The target was a YgjP-like metallopeptidase domain-containing protein from Acetobacteraceae, possibly a single domain of it. The site examined comprised strands, helices and loops from both ends of its sequence.

Target sequence: MNSFPSTPVIWKRSTKAKRITLRIEPVDGNIVLTLPPRATQAQAMAFLQEHGEWVAKALASLPPKTLLKAGHSIPIEGQLAPIIHEPEAKRGCWLDDEGLHVSGAAEHTERRVRDFLHKLASKRLNNSVRHYSGAMQLFPKRVDLRDVRSRWGSCTREGRIMLSWRLVFTPPHIRDYVVIHELAHLEHFNHSPAFWTLVERFCTKGASGRLAAERWLRNNGTALLRIA

Starting binder, a 121-residue nanobody: EVQLVESGGGLVQAGGFLRLSCELRGSTFSIYDMAWFRQAPGKEREFVAGMDRLLLGQEFVKGRFTISRDNAKSTVYLQMSSLKPEDTAIYFCARVNFQLSSNPGRDADYWGRGTQVTVSS

Predicted complex (target, then binder):
Amino acid sequence: MNSFPSTPVIWKRSTKAKRITLRIEPVDGNIVLTLPPRATQAQAMAFLQEHGEWVAKALASLPPKTLLKAGHSIPIEGQLAPIIHEPEAKRGCWLDDEGLHVSGAAEHTERRVRDFLHKLASKRLNNSVRHYSGAMQLFPKRVDLRDVRSRWGSCTREGRIMLSWRLVFTPPHIRDYVVIHELAHLEHFNHSPAFWTLVERFCTKGASGRLAAERWLRNNGTALLRIA
Amino acid sequence: EVQLVESGGGLVQAGGFLRLSCELRGSTFSIYDMAWFRQAPGKEREFVAGMDRLLLGQEFVKGRFTISRDNAKSTVYLQMSSLKPEDTAIYFCARVNFQLSSNPGRDADYWGRGTQVTVSS
Repeated sequence: MNSFPSTPVIWKRSTKAKRITLRIEPVDGNIVLTLPPRATQAQAMAFLQEHGEWVAKALASLPPKTLLKAGHSIPIEGQLAPIIHEPEAKRGCWLDDEGLHVSGAAEHTERRVRDFLHKLASKRLNNSVRHYSGAMQLFPKRVDLRDVRSRWGSCTREGRIMLSWRLVFTPPHIRDYVVIHELAHLEHFNHSPAFWTLVERFCTKGASGRLAAERWLRNNGTALLRIA
Repeated sequence: EVQLVESGGGLVQAGGFLRLSCELRGSTFSIYDMAWFRQAPGKEREFVAGMDRLLLGQEFVKGRFTISRDNAKSTVYLQMSSLKPEDTAIYFCARVNFQLSSNPGRDADYWGRGTQVTVSS
């Protein structure tokens, strides 16, 4: 079955999965079912049907997609920036107080803007990791930026940190909270009081800043996944 | 102050049914992920089921348990069916963050006190 009812369903069987899981992938708006090796198709279908109301509500609550085209605006580091097409400009893509400028033919706008944003994200996130890694004296084995469809960041037991490039859309203090959060997992691979004490020691405005950042990501994060 | 208040546990015969309830107090319920965990005697706490408003999968213990939520009542439920003696455990409600958790099977922001479920043979 490839849809439910009209929404595409992506079926994944995983030897690492212990249970049937269901999610809405926000970037494309697809239903994703992951099955452990012994789960039957009938069990997975029954699970999807039983949770049809949840699926309908989740799909209905997805924000609209934001296009990387002239005349549209995107948040860059928390500040709304209009995309301004300047076909004859000698610079390829640049950001100033008026917005995000992009040259060349209109059909190249999306790619040029995306490339600029990925480069900006790399610069800002790597700088933040370097700063807080030093301040916290916690050093990841590796930091990767990815287009993660379901989370803002993660840290493995081996010390590999992943961060979403889409954090470039968040205000700097929100981005920094995520960086601090993942670095803190190098010391505490849990969300114990000790973990939160460490996070709050380095977050702007301490505990209140951390809680505000969590609320901000909850309220605004899904819209950022709908950009591009 | 954030509080998670579980109810609905008890003693039940094998093959029976229970519905566990958990009310979130002192926090906005509708924007947070909720989960159920359980801990049997001598074992580690394990994830049972979770529900995100938008993005998270639900996991069933072999398809016999169903999670649901009622945002108007700030309550999450675990409907348990076809109960077996091995389901005997303390069941904990938790407020979680699936988008930032590196270990979603073991981590929560807040834990309830737990409610005992005992399944007799």

Numbering runs sequentially along each chain, without an antibody scheme. All structures and binding outcomes were computed, and none has experimental support. Each mutant was made from, and compared with, the best design so far, called the template.

## Asn97 to Glu

Under the Asn97 to Glu mutation in CDR3, interaction with the target was predicted to be disfavoured. The mutation added a negative charge, but neither the starting design nor the mutant could be placed reliably on the target, so contacts offered no explanation.

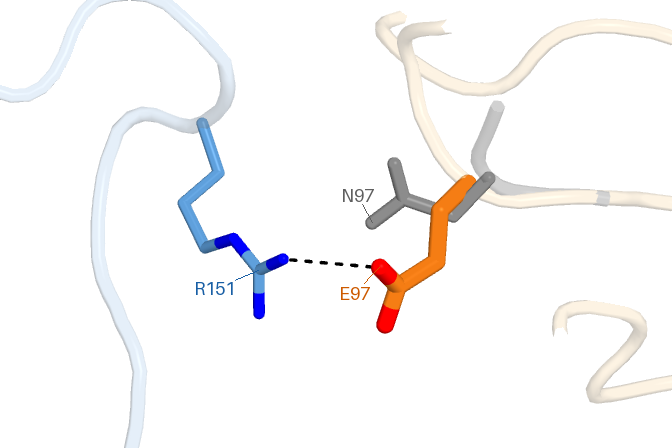
Asn97 to Glu near target Arg151, with the old binder laid onto the new pose, the old side chain gray, the new one orange and target residues blue. Dashes in these pictures mark polar contacts in a single prediction; the text goes by what most predictions agree on, which may be fewer bonds.

## Leu56 to Tyr, Phe98 to Tyr

With Leu56 to Tyr in CDR2 and Phe98 to Tyr in CDR3, predicted affinity diminished versus the template. Adding these hydroxyl-bearing rings left the pose uncertain, and the starting design remained the template.

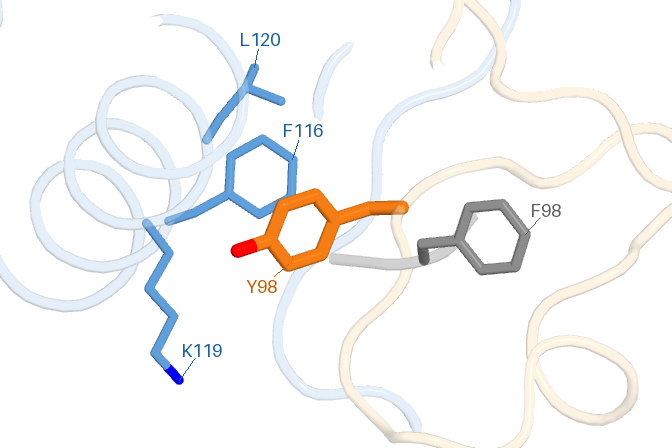
Phe98 to Tyr near target Phe116, Lys119 and Leu120, with the old binder laid onto the new pose.

## Arg53 to Asp, Leu54 to Phe

As for Arg53 to Asp and Leu54 to Phe in CDR2, the nanobody ended up binding better in the model. A credible pose emerged, in which Phe54 made a backbone hydrogen bond with target Ile24 and nestled against target Ile24, Ala58, Leu62 and Thr222. Asp53 only grazed target Trp54 and Ala58. The largely nonpolar patch plausibly suited a phenyl ring, although the charge reversal may also have helped. Both mutations were carried forward.

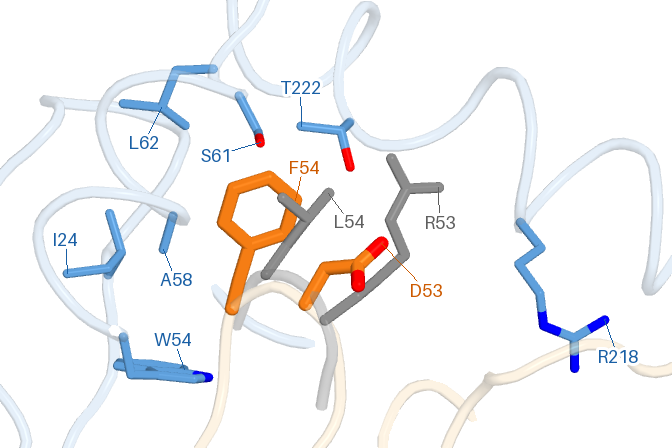
Leu54 to Phe and Arg53 to Asp among target Ile24, Trp54, Ala58, Leu62, Arg218 and Thr222.

## Phe54 to Val, Gln58 to Tyr

Under Phe54 to Val and Gln58 to Tyr in CDR2, the modelled interaction was strongly disfavoured. In the template, Gln58 paired with the backbone of target Ile20 and rested against target Phe47. The mutant had no dependable pose. Valine may have been too small to replace the ring, but the tyrosine could share the blame.

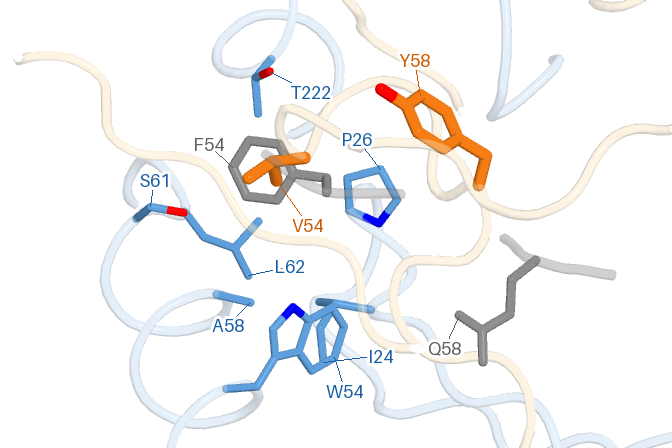
Phe54 to Val and Gln58 to Tyr, shown with target Ile24, Trp54, Ala58 and Leu62.

## Phe54 to His

With Phe54 to His alone, predicted affinity fell far below the template's. The binder could no longer be placed with confidence, which isolated the importance of Phe54. Histidine is aromatic but smaller and more polar, probably a poor match for target Ile24 and Leu62.

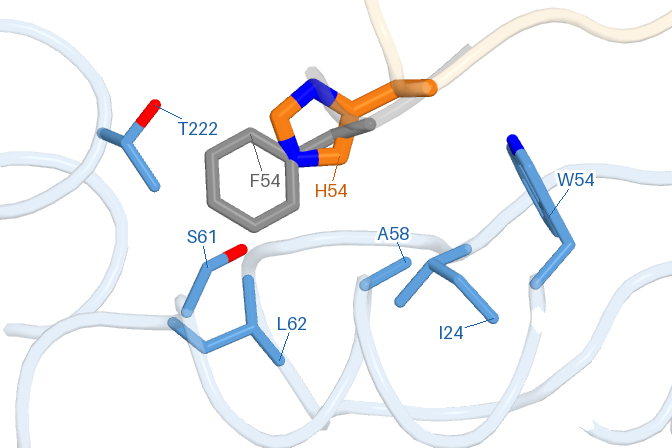
Phe54 to His beside target Ile24, Ala58, Leu62 and Thr222.

## Leu56 to Phe, Gln99 to Ile

As for Leu56 to Phe in CDR2 and Gln99 to Ile in CDR3, the mutant was predicted to bind far worse. Leu56 had paired with the backbone of target Leu22 and lain among target Leu22, Phe47, His51 and Trp54. Gln99 had leaned on target Trp152, also pairing backbones. No reliable pose survived, perhaps through crowding at 56 or disturbed pairing at 99.

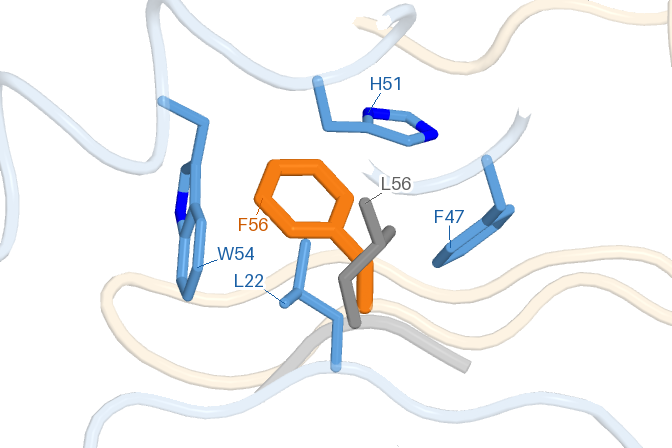
Leu56 to Phe among target Leu22, Phe47, His51 and Trp54.

## Gly57 to Leu

Under Gly57 to Leu in CDR2, the computed interaction was strongly favoured. Contacts did not explain the gain: leucine, like glycine, merely brushed target Ile20 and Thr21, while binder Phe60 lost its packing against target Arg19. Replacing flexible glycine may have steadied the segment that paired with the target's strand. This mutant became the template.

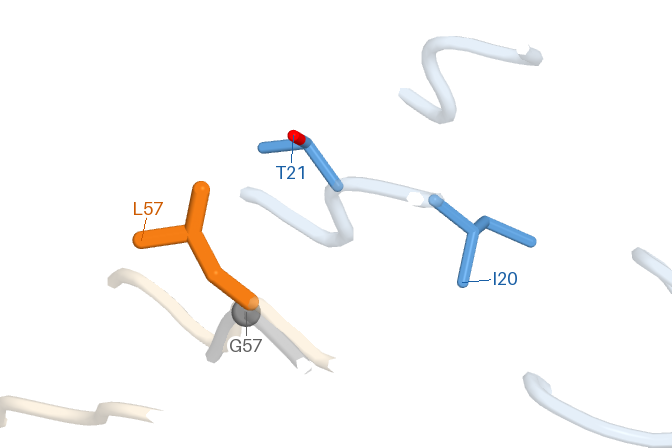
Gly57 to Leu beside target Ile20 and Thr21.

## Tyr32 to Leu, Leu100 to Lys

With Tyr32 to Leu in CDR1 and Leu100 to Lys in CDR3, predicted affinity diminished sharply. Tyr32 had scarcely reached target Asn219, whereas Leu100 had sat against target Tyr177, Val178 and His181, its backbone hydrogen-bonded to the histidine. The pose became uncertain. The cost of burying lysine's charge seemed the likelier cause, though it was not tested alone.

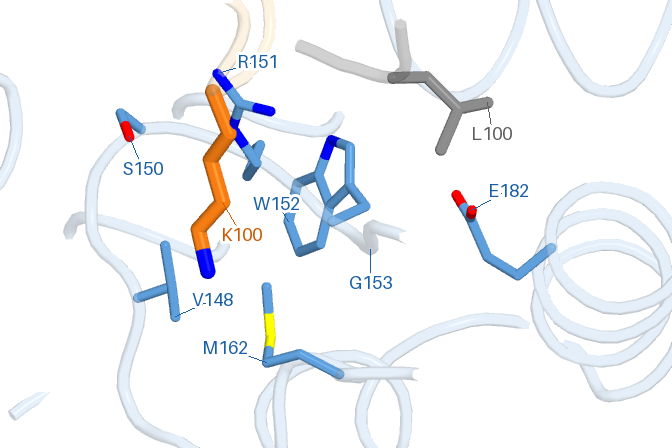
Leu100 to Lys near target Arg151, Trp152 and Glu182, with the mutant laid onto the template's pose.

## Asp53 to Ser, Phe54 to Leu

As for Asp53 to Ser and Phe54 to Leu in CDR2, modelled binding ended up far worse. Leu54 lost the backbone bond to target Ile24 and only skimmed target Ser61, Arg218 and Thr222; Ser53 just reached that arginine. Binder Ile31 gained packing against it too, but Leu56 left target Trp54, and Gln58 lost target Ile20 and Phe47. This fitted the idea that Phe54 anchored the wider loop, without excluding a role for Asp53.

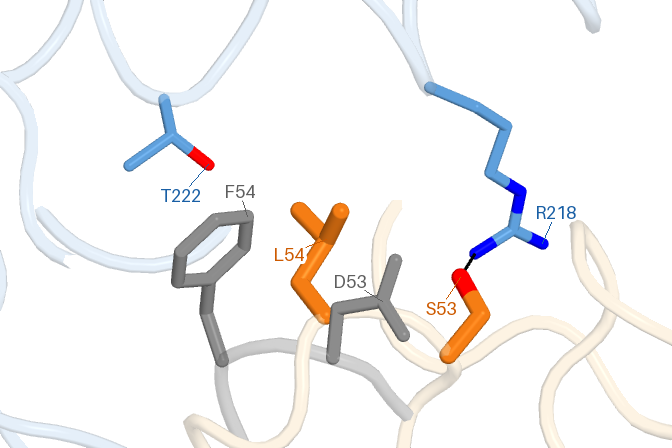
Phe54 to Leu and Asp53 to Ser near target Arg218 and Thr222, with the old binder laid onto the new pose.

## Leu56 to Tyr, Ser102 to Trp

Under Leu56 to Tyr in CDR2 and Ser102 to Trp in CDR3, interaction was predicted to be disfavoured. Tyr56 kept leucine's contacts. Ser102 had hydrogen-bonded to the backbone of target Cys155 and lain against target Phe189, but tryptophan only grazed target Arg151. Binder Leu100 also lost its bond to target His181. The losses pointed to excess bulk at 102, without clearing the tyrosine.

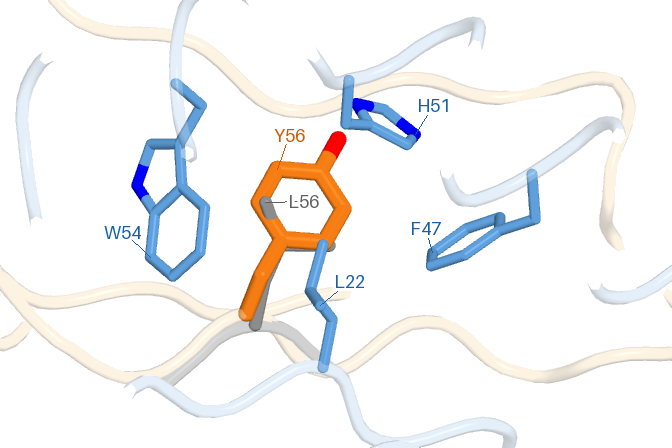
Leu56 to Tyr among target Leu22, Phe47, His51 and Trp54.

## Tyr32 to Ile, Gly105 to Leu

With Tyr32 to Ile in CDR1 and Gly105 to Leu in CDR3, predicted affinity improved over the template. Tyr32's slight contact with target Asn219 disappeared, and neither new residue touched the target consistently, suggesting an indirect effect. Binder Arg95 gained a salt bridge with target Glu214 while exchanging one like-charged neighbour, target Arg218, for another, Arg210. Binder Arg106 settled against target Phe189, although Leu100 and Ser102 lost their hydrogen bonds to target His181 and Cys155. Both mutations joined the template.

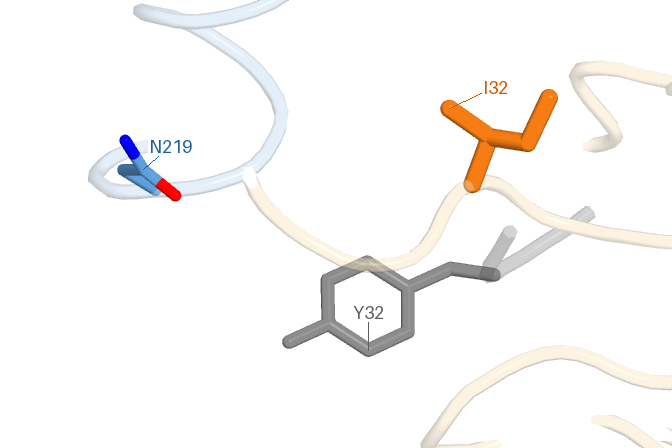
Tyr32 to Ile near target Asn219.

## Met51 to Leu, Asp107 to Gln

As for Met51 to Leu in CDR2 and Asp107 to Gln in CDR3, the nanobody was expected to bind far worse. Methionine had pressed against target Trp54, which the shorter leucine hardly reached. Gln107 stayed against target His191, with a hydrogen bond replacing the one from Asp107's backbone. Binder Gln99 lost packing against target Trp152, and Asp109 its hydrogen bond to target Trp196. Either mutation could have been responsible.

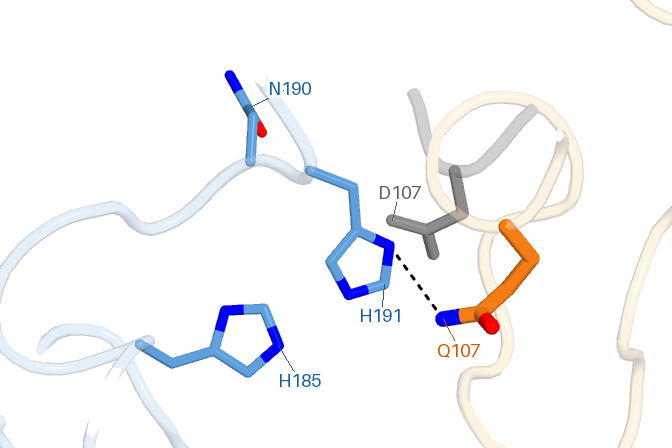
Asp107 to Gln beside target His185, Asn190 and His191.

## Leu55 to Asp

Under Leu55 to Asp in CDR2, the modelled interaction was heavily disfavoured. Leucine had lain against target Arg23, and although aspartate offered an opposite charge, the mutant had no trustworthy pose. The position probably depended on nonpolar contact with the arginine's long side chain.

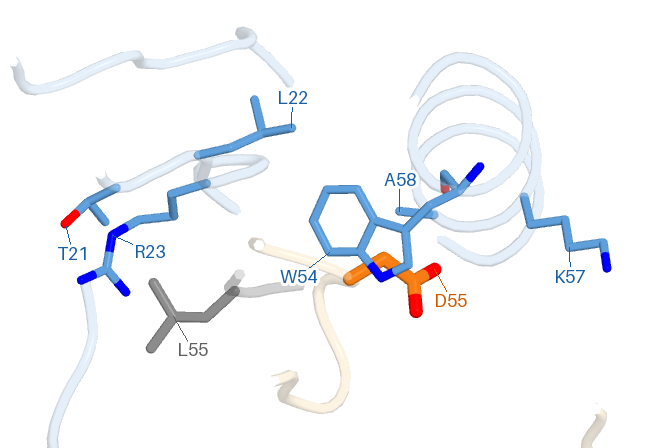
Leu55 to Asp near target Leu22, Arg23 and Trp54, with the mutant laid onto the template's pose.

## Asp33 to Pro, Pro104 to His

With Asp33 to Pro in CDR1 and Pro104 to His in CDR3, computed affinity dropped steeply. Pro33 still touched target Arg218 but could not keep aspartate's salt bridge, and His104 gave up proline's packing against target Arg19. Binder Arg95 lost its bridge to target Glu214, and Gln99 its hydrogen bonds with target Trp152. Both the lost charge and altered loop shapes may have contributed.

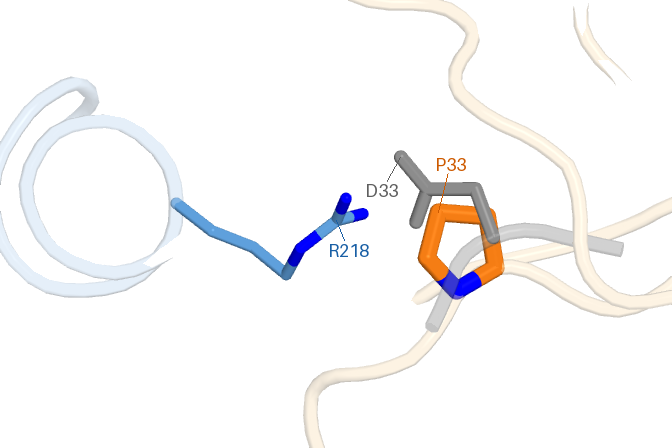
Asp33 to Pro beside target Arg218.

## Leu100 to Gln, Ser101 to Asn

As for Leu100 to Gln and Ser101 to Asn in CDR3, predicted binding ended up far worse. Leu100 had rested on target Tyr177 and His181, while Ser101 only brushed target Arg151. As with lysine, a polar residue at 100 accompanied an uncertain pose, suggesting a need for nonpolar packing, though again a second mutation was present.

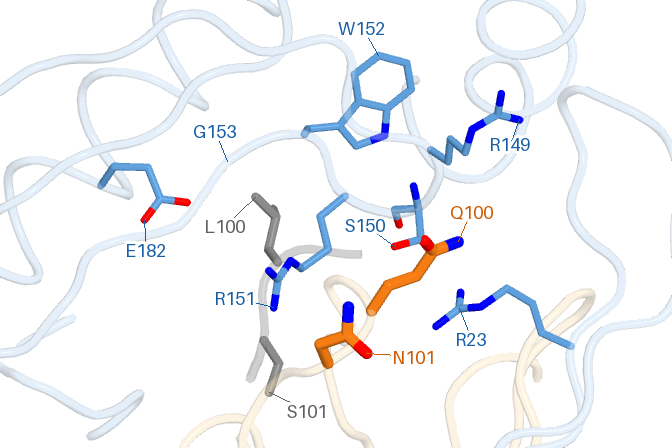
Leu100 to Gln and Ser101 to Asn near target Arg151, Trp152 and Glu182, with the mutant laid onto the template's pose.

## Leu55 to Ile, Phe98 to Leu

Under Leu55 to Ile in CDR2 and Phe98 to Leu in CDR3, interaction was predicted to be strongly disfavoured. Ile55 traded packing against target Arg23 for glancing contact with Leu22, Arg23 and Trp54, and position 98 lost its faint touch on target Arg151. Binder Gln99 lost backbone pairing and packing with target Trp152, and Leu100 left target Tyr177. Isoleucine's branching may have fitted poorly, or Phe98 may have supported CDR3 internally.

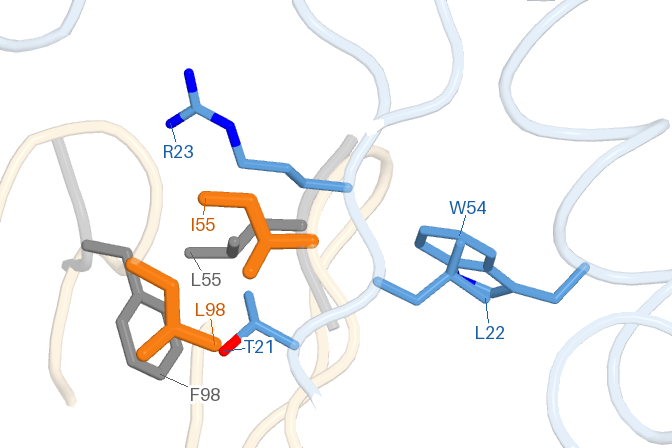
Leu55 to Ile and Phe98 to Leu, shown with target Thr21, Leu22, Arg23 and Trp54.

## Arg106 to Ile, Asp109 to Asn

With Arg106 to Ile and Asp109 to Asn in CDR3, predicted affinity diminished greatly. Position 106 shifted from target Phe189 to Asn190, its backbone now bonding to target His191 without the earlier backbone pairing. Asn109 lost the hydrogen bond to target Trp196. Binder Arg95 lost its bridge to target Glu214 and sat near target Arg218 instead of Arg210, suggesting a wider loop rearrangement.

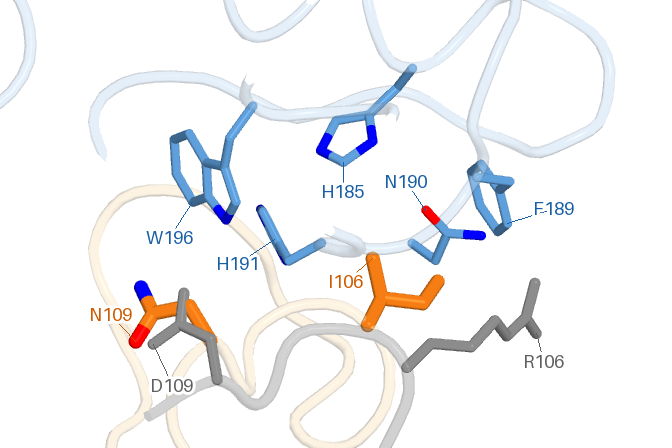
Arg106 to Ile and Asp109 to Asn near target Phe189, Asn190, His191 and Trp196.

## The resulting design

The best design was the template carrying Tyr32 to Ile, Arg53 to Asp, Leu54 to Phe, Gly57 to Leu and Gly105 to Leu. It was predicted to bind far better than the start, with moderate confidence in its interface.

Final sequence: EVQLVESGGGLVQAGGFLRLSCELRGSTFSIIDMAWFRQAPGKEREFVAGMDDFLLLQEFVKGRFTISRDNAKSTVYLQMSSLKPEDTAIYFCARVNFQLSSNPLRDADYWGRGTQVTVSS

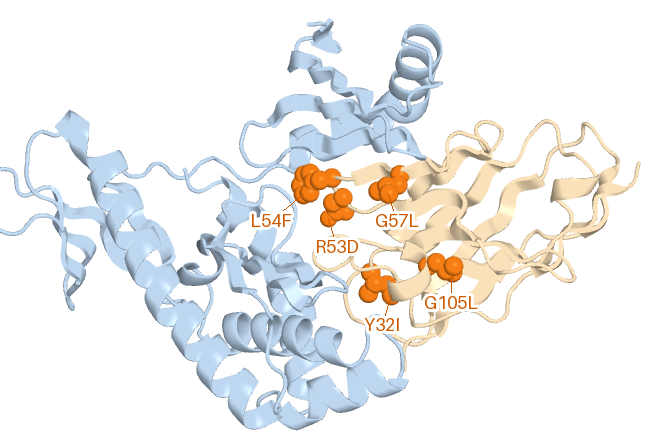
The final complex, with the target pale blue, the binder pale orange and side chains differing from the start as orange spheres.

The predictions favoured a CDR2 whose backbone at 54, 56 and 58 paired with target Ile24, Leu22 and Ile20. Single mutations supported phenylalanine at 54, leucine at 55 against target Arg23, and leucine over glycine at 57. Paired mutations gave less certain support to Met51 and Leu56 against target Trp54.

In CDR3, the favoured arrangement placed Gln99 against target Trp152, nonpolar Leu100 against target Tyr177 and His181, and Arg106, Asp107 and Asp109 along target Phe189, His191 and Trp196. Complementary charges completed it: binder Asp33 and Asp53 bridged to target Arg218, and binder Arg95 to target Glu214.

The predictions argued most directly against histidine at 54 and aspartate at 55. With the caveat of paired mutations, they also discouraged smaller aliphatic residues at 54, aromatics at 56, polar residues at 100, bulk at 102, and removing the interface aspartates.